User: The target is a bacterial Pleckstrin homology domain-containing protein.

Target sequence: MENKVEIQDGQLIVVPQGVTKLAAVKDEIIVPLDHVVGASIDTGILNDRKGLKMPGTAMPGYWAGSFHKDSEITFFNVKQSSTPIVIQLKDDKYSRLVLGTENPRNLVELINNAI

Starting minibinder: DPEKITEEELEEYEEDLREAVKLVYRYAKEEGKKKAKFRFELNGSRVEVEVDVDDYKDMLNYVLRRFLEFVRRVQAAQ

Computed backbone of the complex, before any changes:
Amino acid sequence: MENKVEIQDGQLIVVPQGVTKLAAVKDEIIVPLDHVVGASIDTGILNDRKGLKMPGTAMPGYWAGSFHKDSEITFFNVKQSSTPIVIQLKDDKYSRLVLGTENPRNLVELINNAI
Amino acid sequence: DPEKITEEELEEYEEDLREAVKLVYRYAKEEGKKKAKFRFELNGSRVEVEVDVDDYKDMLNYVLRRFLEFVRRVQAAQ
Repeated sequence: MENKVEIQDGQLIVVPQGVTKLAAVKDEIIVPLDHVVGASIDTGILNDRKGLKMPGTAMPGYWAGSFHKDSEITFFNVKQSSTPIVIQLKDDKYSRLVLGTENPRNLVELINNAI
Repeated sequence: DPEKITEEELEEYEEDLREAVKLVYRYAKEEGKKKAKFRFELNGSRVEVEVDVDDYKDMLNYVLRRFLEFVRRVQAAQ
């Protein structure tokens, strides 16, 4: 899956997965749990491309990067074929994270029980 | 004017693009893809950029150059 998501020491930690190592590159997203509003599964979110700006989707079937709309930033790291989870945030650079993960239903429950 | 990009906004977009290139490079290598595409949109203008997925630094530099060219073109048309 595209991401491993953990909760540790009051933080939500999102680690993009992959076998290719890029030297001295950290691409984790770490968010305090008190910035997390909630989590849900939204199977329709990848079908709505209305109004999303820079930088766009990089490849057919894969949504990656920060997308800007209405002064909000949404981070995507999810394949079109995945069941996307949406993590809503407050007081953060990102207004929401849209991620592909293993066991999305269990992860959503874990996040919602921890906030 | 709200349509102009400030220097601070441009720096933010460039940082965001660097992150996207890392994600796309990793994905493309894992999938055995030789090429990747990036879509830029600003003020109603759009461009799609195709780049070879080979050397990470070459890919990154090419994508960043094409992004800056796009931004300049959009701003010159205002």

All structures and binding outcomes here are computed predictions, not measurements.

The first variant is Leu17→Arg + Glu19→Ser, in the binder's first helix. Leu17 rests on target Pro55, and Glu19 grazes target Phe75. What happens to binding?

Expert: Predicted binding goes down, so the starting design remains the current lead. Arg17 hydrogen-bonds to the backbone of target Pro55 and Ser19 still grazes Phe75, but binder Asp16 loses its packing against Pro55. Poorer packing there may be the cost, though neither edit is isolated.

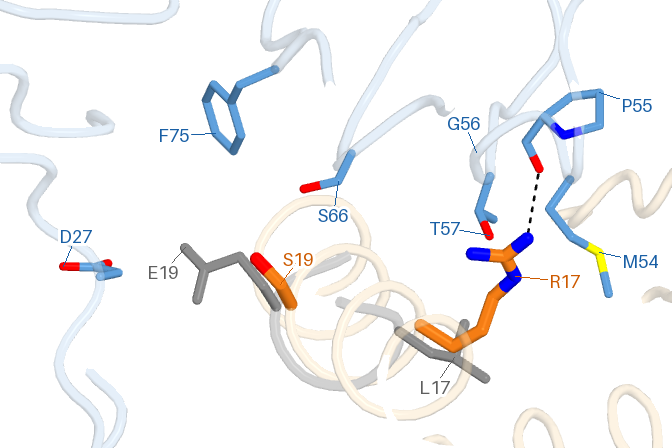
Leu17→Arg + Glu19→Ser near target Pro55 and Phe75, with old side chains gray, new ones orange and target residues blue. Dashes in these pictures mark polar contacts in a single prediction; the text goes by what most predictions agree on, which may be fewer bonds.

User: Suppose someone swaps in Tyr27→Glu, where the first helix lays a ring against target Met59, Tyr62 and Lys79. Is that an upgrade?

Expert: No, it is a large predicted downgrade. The variant has no reliable bound pose, so its new contacts are unknown. The ring's broad packing surface probably matters.

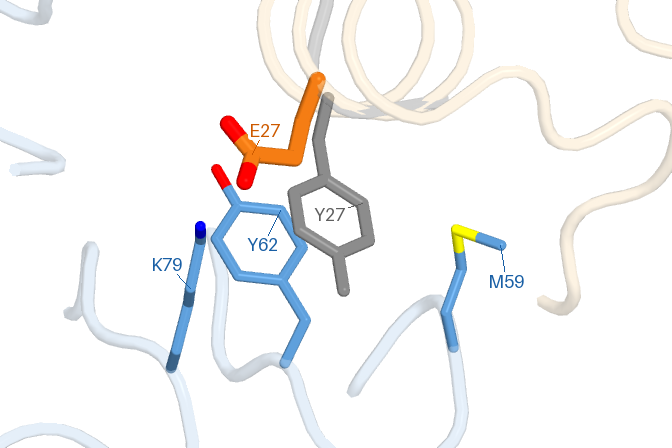
Tyr27→Glu, overlaid on the earlier pose, beside target Met59, Tyr62 and Lys79.

User: In the binder's second helix, Phe67 sits against target Met54. Say whether Phe67→Tyr raises binding.

Expert: It doesn't; modelled binding is flat, and the edit is dropped. Tyr67 only brushes Met54. Binder Glu19 gains a hydrogen bond to target Tyr94 while binder Glu30 lets go of target Val19, changes that may offset each other.

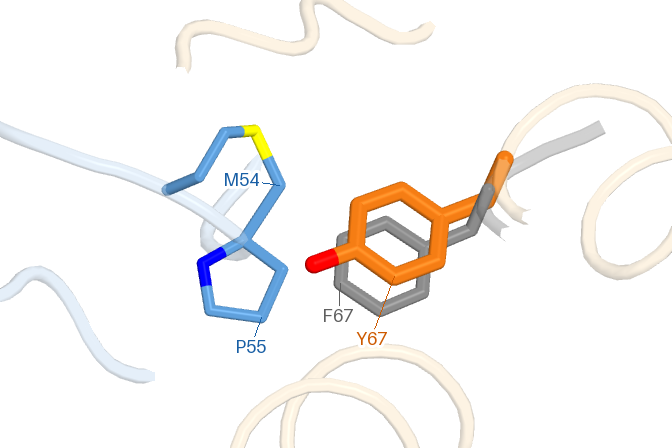
Phe67→Tyr beside target Met54 and Pro55.

User: Up, down or flat: how does Glu19→Phe affect binding? That glutamate only skims target Phe75.

Expert: Up, in the prediction, and this becomes the current lead. Phe19 nestles against target Pro16, Asp27, Ile29 and Phe75, and binder Leu23 gains contact with target Asn77. An aromatic ring likely suits this mostly nonpolar patch better than a carboxylate, which is costly to pull out of water.

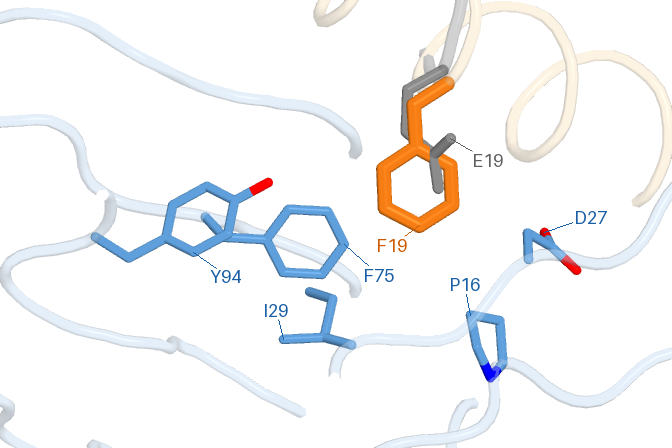
Glu19→Phe among target Pro16, Asp27, Ile29 and Phe75.

User: What happens with Arg26→Met + Phe38→Met? Arg26, on the first helix, forms a salt bridge with target Asp27, and Phe38, on the first strand, leans on target Thr57.

Expert: Predicted binding stays put, so neither edit is kept. Met38 still meets Thr57, while Met26 lightly touches target Pro16, Gln17, Val19 and Leu22. The salt bridge goes, as does binder Glu30's hydrogen bond to Val19. The contacts don't explain why this costs so little.

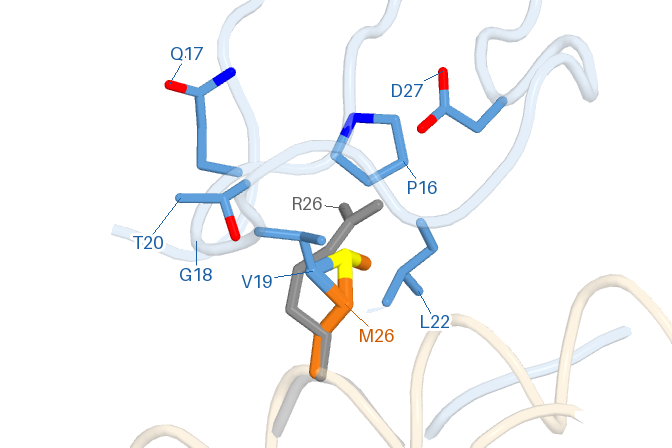
Arg26→Met near target Pro16, Gln17, Val19, Leu22 and Asp27.

User: On the binder's first strand, Lys37 hydrogen-bonds through its backbone to target Thr57. Would Lys37→Val be an upgrade?

Expert: No, it is predicted to be a wash, and the current lead stands. Val37 makes the same bond, presumably because it needs no particular side chain.

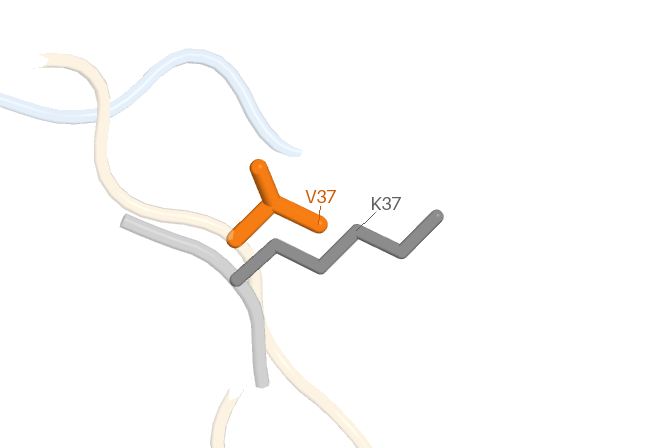
Lys37→Val, with no target residue close enough to be drawn.

User: Does Leu23→Ser raise binding? This first-helix leucine lies against target Pro16, Ala64, Phe75 and Asn77.

Expert: It doesn't; it sharply lowers predicted binding. Ser23 just reaches target Tyr62 and Ala64, and binder Asp16 loses its hydrogen bond to target His68. Small, polar serine probably leaves a largely hydrophobic hollow unfilled.

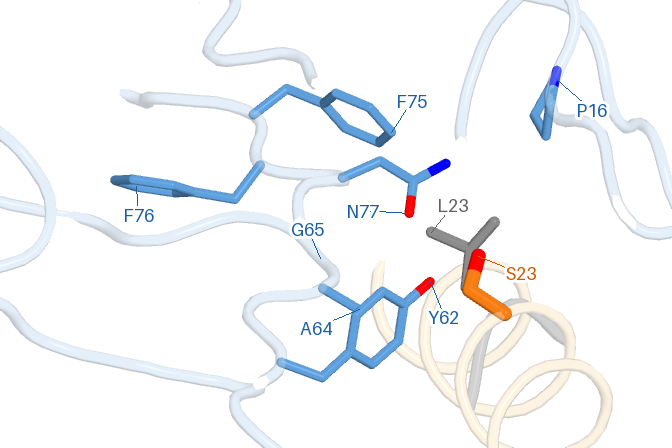
Leu23→Ser among target Pro16, Tyr62, Ala64, Phe75 and Asn77.

User: Up, down or flat for Glu30→Asp + Lys37→Val? Glu30, on the first helix, touches target Val19 and hydrogen-bonds to its backbone, while Lys37 has its backbone bond to target Thr57.

Expert: Up, as modelled, and both edits enter the current lead. Asp30 fits against target Gly18 and Val19, hydrogen-bonding to the backbones of Val19 and Thr20 and to Thr20's side chain. Val37 only brushes target Thr57 and Met59. Since Lys37→Val alone is flat, Asp30 likely supplies the gain, its shorter side chain placing the carboxylate better against this loop.

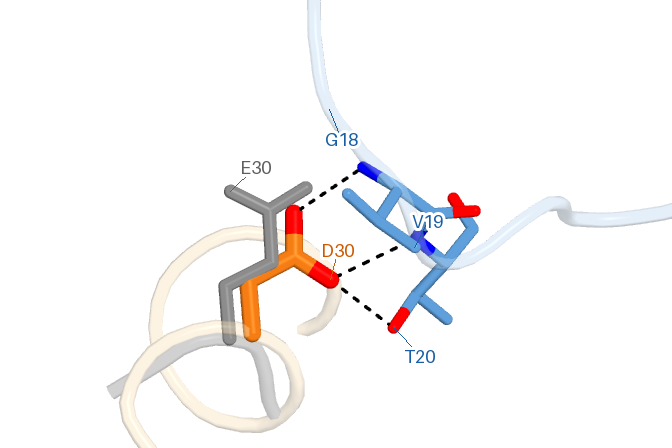
Glu30→Asp beside target Gly18, Val19 and Thr20.

User: Arg46, on the binder's second strand, has no lasting contact with the target. What happens with Arg46→His?

Expert: Binding is expected to stay put, so Arg46 remains. His46 doesn't engage the target either, which probably explains the result, although binder Glu31 loses its salt bridge to target Lys79.

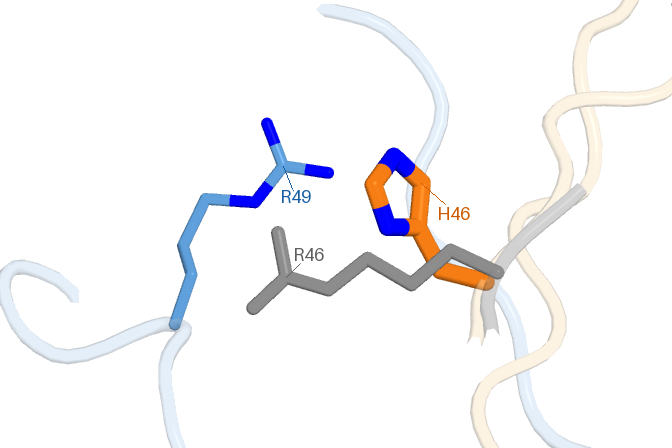
Arg46→His with target Arg49.

User: Suppose someone swaps in Leu23→Phe + Glu41→Asp. Leu23 contacts target Pro16, Ala64, Phe75 and Asn77, and Glu41, on the first strand, pairs backbone to backbone with target Met54. An upgrade?

Expert: No, a predicted downgrade. Asp41 keeps the pairing, while Phe23 trades target Ala64 for Asp27. Binder Arg26 also comes off target Gly18, and binder Glu31 loses its salt bridge to target Lys79. The ring may fit less well than leucine, but the two edits' effects can't be separated.

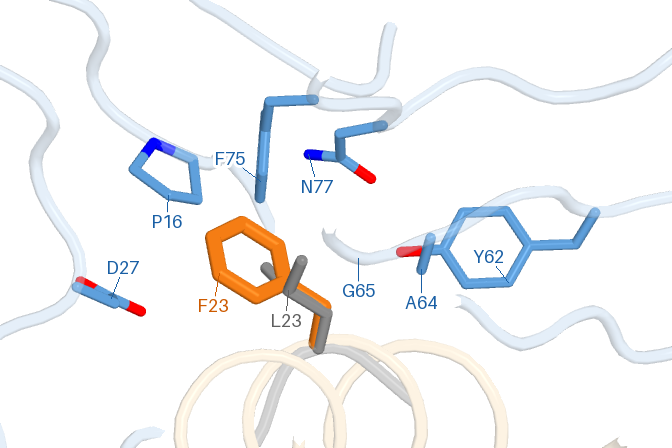
Leu23→Phe among target Pro16, Asp27, Ala64, Phe75 and Asn77.

User: Glu12, early in the binder's first helix, rests against target His68. Say whether Glu12→Met raises binding.

Expert: It doesn't; computed binding is flat, and Glu12 stays. Met12 keeps His68 and adds target Ile73, perhaps too peripheral a contact to matter.

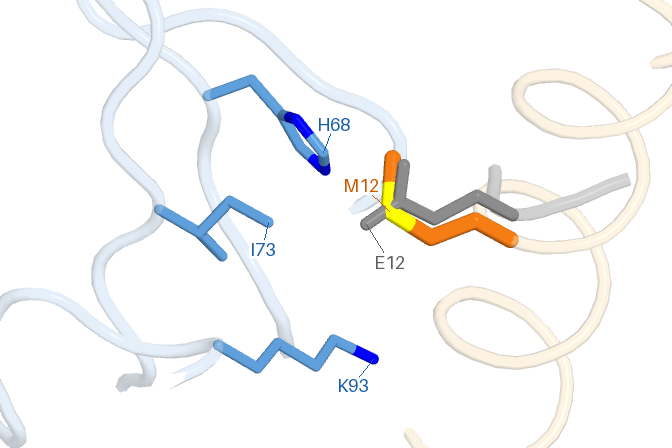
Glu12→Met near target His68 and Ile73.

User: Up, down or flat for Ala20→Leu? This first-helix alanine scarcely reaches target Ala64 and Gly65.

Expert: Up, by prediction, and Leu20 joins the current lead. It settles against target Pro55, Gly56 and Ala64, likely filling space that alanine leaves empty. Binder Phe19 and Tyr25 gain contact with target Glu28 and Thr20, respectively, although binder Tyr13 and Asp16 give up interactions with target His68.

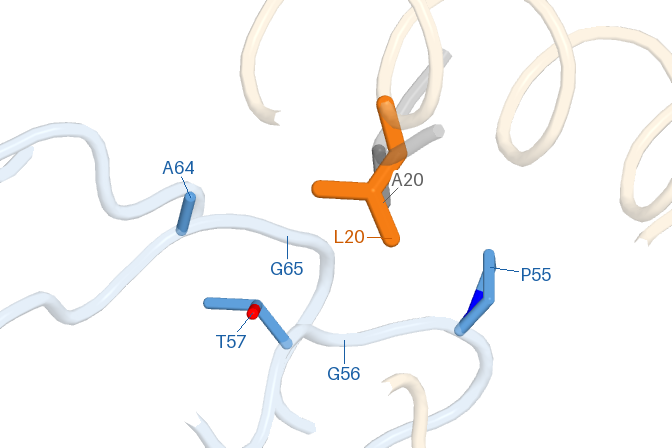
Ala20→Leu among target Pro55, Gly56, Ala64 and Gly65.

User: What happens with Asp16→Ala? Asp16, a helical turn before Leu20, touches target Pro55 and forms a salt bridge with target Lys93.

Expert: Predicted binding falls steeply. Ala16 still touches Pro55 but cannot pair with the lysine. Binder Arg39 also loses its packing against target Lys53, and binder Glu41 its backbone pairing there. The salt bridge may help seat both helix and strand.

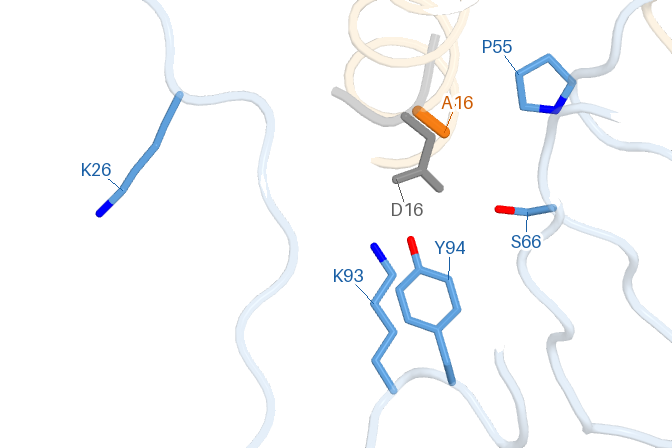
Asp16→Ala near target Pro55 and Lys93.

User: Binder Leu20 now lies against target Pro55, Gly56 and Ala64. Would Leu20→Gln be an upgrade?

Expert: No, a modelled downgrade. Gln20 contacts target Pro55, Gly56 and Gly65 and hydrogen-bonds to the backbones of Gly56 and Ala64, while packing elsewhere is reshuffled. Those bonds probably fail to repay the cost of burying a polar amide.

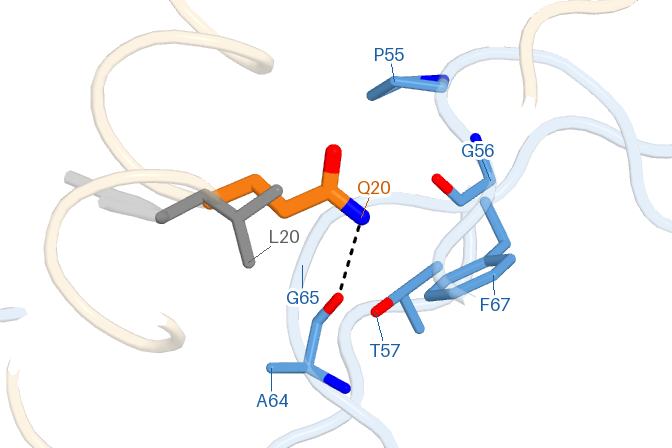
Leu20→Gln among target Pro55, Gly56, Ala64 and Gly65.

User: Does Phe19→Glu raise binding? The ring currently covers target Pro16, Asp27, Glu28, Ile29 and Phe75.

Expert: It doesn't; it greatly lowers predicted binding. Glu19 finds no stable contact, and binder Arg39 and Glu41 lose packing and hydrogen bonds at target Lys53. Glutamate likely forfeits the hydrophobic contact and may be repelled by target Asp27 and Glu28.

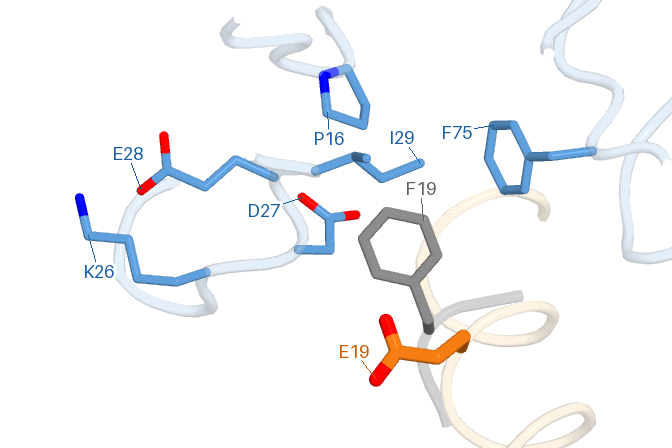
Phe19→Glu near target Pro16, Asp27, Glu28, Ile29 and Phe75.

User: Up, down or flat for Tyr27→Glu on the current lead? Tyr27 still meets target Met59, Tyr62 and Lys79.

Expert: Far down, in the prediction. Glu27 touches Tyr62 and forms a salt bridge with Lys79, but loses Met59. A charge pair apparently cannot replace the ring's packing.

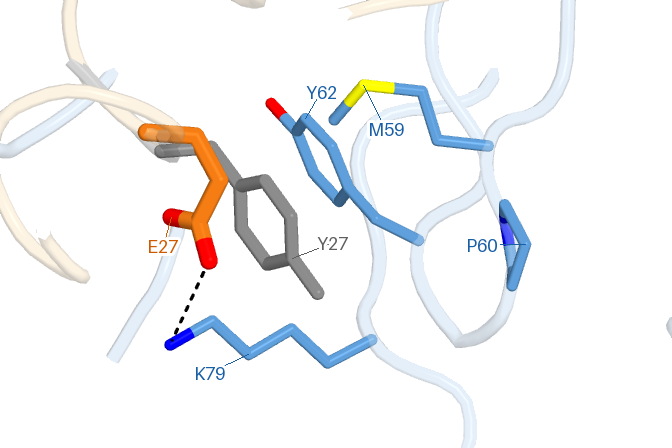
Tyr27→Glu beside target Met59, Tyr62 and Lys79.

User: What happens with Arg26→Ile? Arg26 now lies along target Gly18 and Thr20, hydrogen-bonds to Thr20's backbone and pairs with target Asp27.

Expert: Expected binding drops sharply. Ile26 contacts target Gly18, Val19 and Leu22 but makes neither polar link, and binder Tyr25 and Asp30 lose packing on that loop. Methionine also lacks the salt bridge, yet is tolerated in an earlier paired edit. Isoleucine's branched shape may therefore be at fault, or arginine may matter more now that it also holds Thr20.

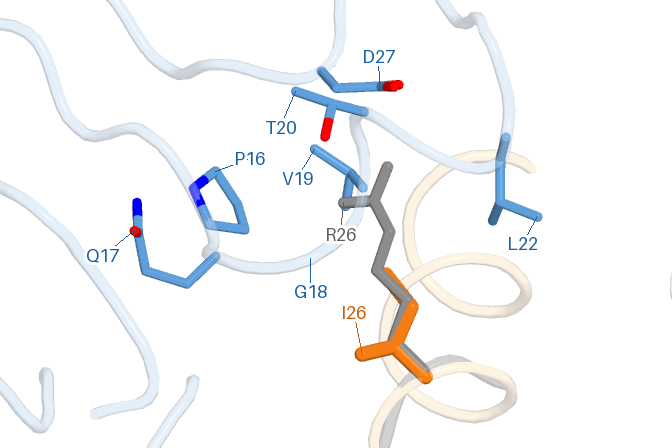
Arg26→Ile near target Gly18, Val19, Thr20, Leu22 and Asp27.

User: Which design comes out best overall?

Expert: The one carrying Glu19→Phe + Ala20→Leu + Glu30→Asp + Lys37→Val. It is predicted to bind far better than the start, with a confidently modelled interface.

Final sequence: DPEKITEEELEEYEEDLRFLVKLVYRYAKDEGKKKAVFRFELNGSRVEVEVDVDDYKDMLNYVLRRFLEFVRRVQAAQ

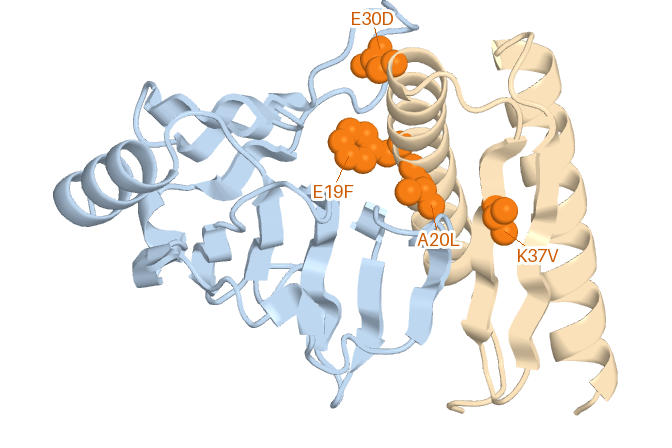
The final complex, with the target pale blue, the binder pale orange and side chains that differ from the start as orange spheres.

User: What does this target want from a binder?

Expert: The predictions favor a helix with a well-fitted hydrophobic face. That means an aromatic ring at binder position 19 for target Pro16, Ile29 and Phe75, leucine at 20 for target Pro55 and Ala64, leucine at 23 for target Pro16 and Phe75, and tyrosine at 27 for target Met59 and Tyr62.

Around that face, they favor polar anchors: binder Asp16 for target Lys93, binder Arg26 for target Thr20 and Asp27, and a short acid at 30 beside target Val19, though its hydrogen bonds do not persist in the final model. The binder's first strand adds backbone pairing through positions 37, 39 and 41.

They disfavor glutamate at 19 or 27, glutamine at 20, serine at 23, alanine at 16 and isoleucine at 26. Arginine at 17 and phenylalanine at 23 are suspect, but appear only in paired edits, while the edits at 12, 46 and 67 change little. On the hydrophobic face, avoid trading a well-packed side chain for a hydrogen bond or salt bridge, since predicted binding falls even when the new bond forms.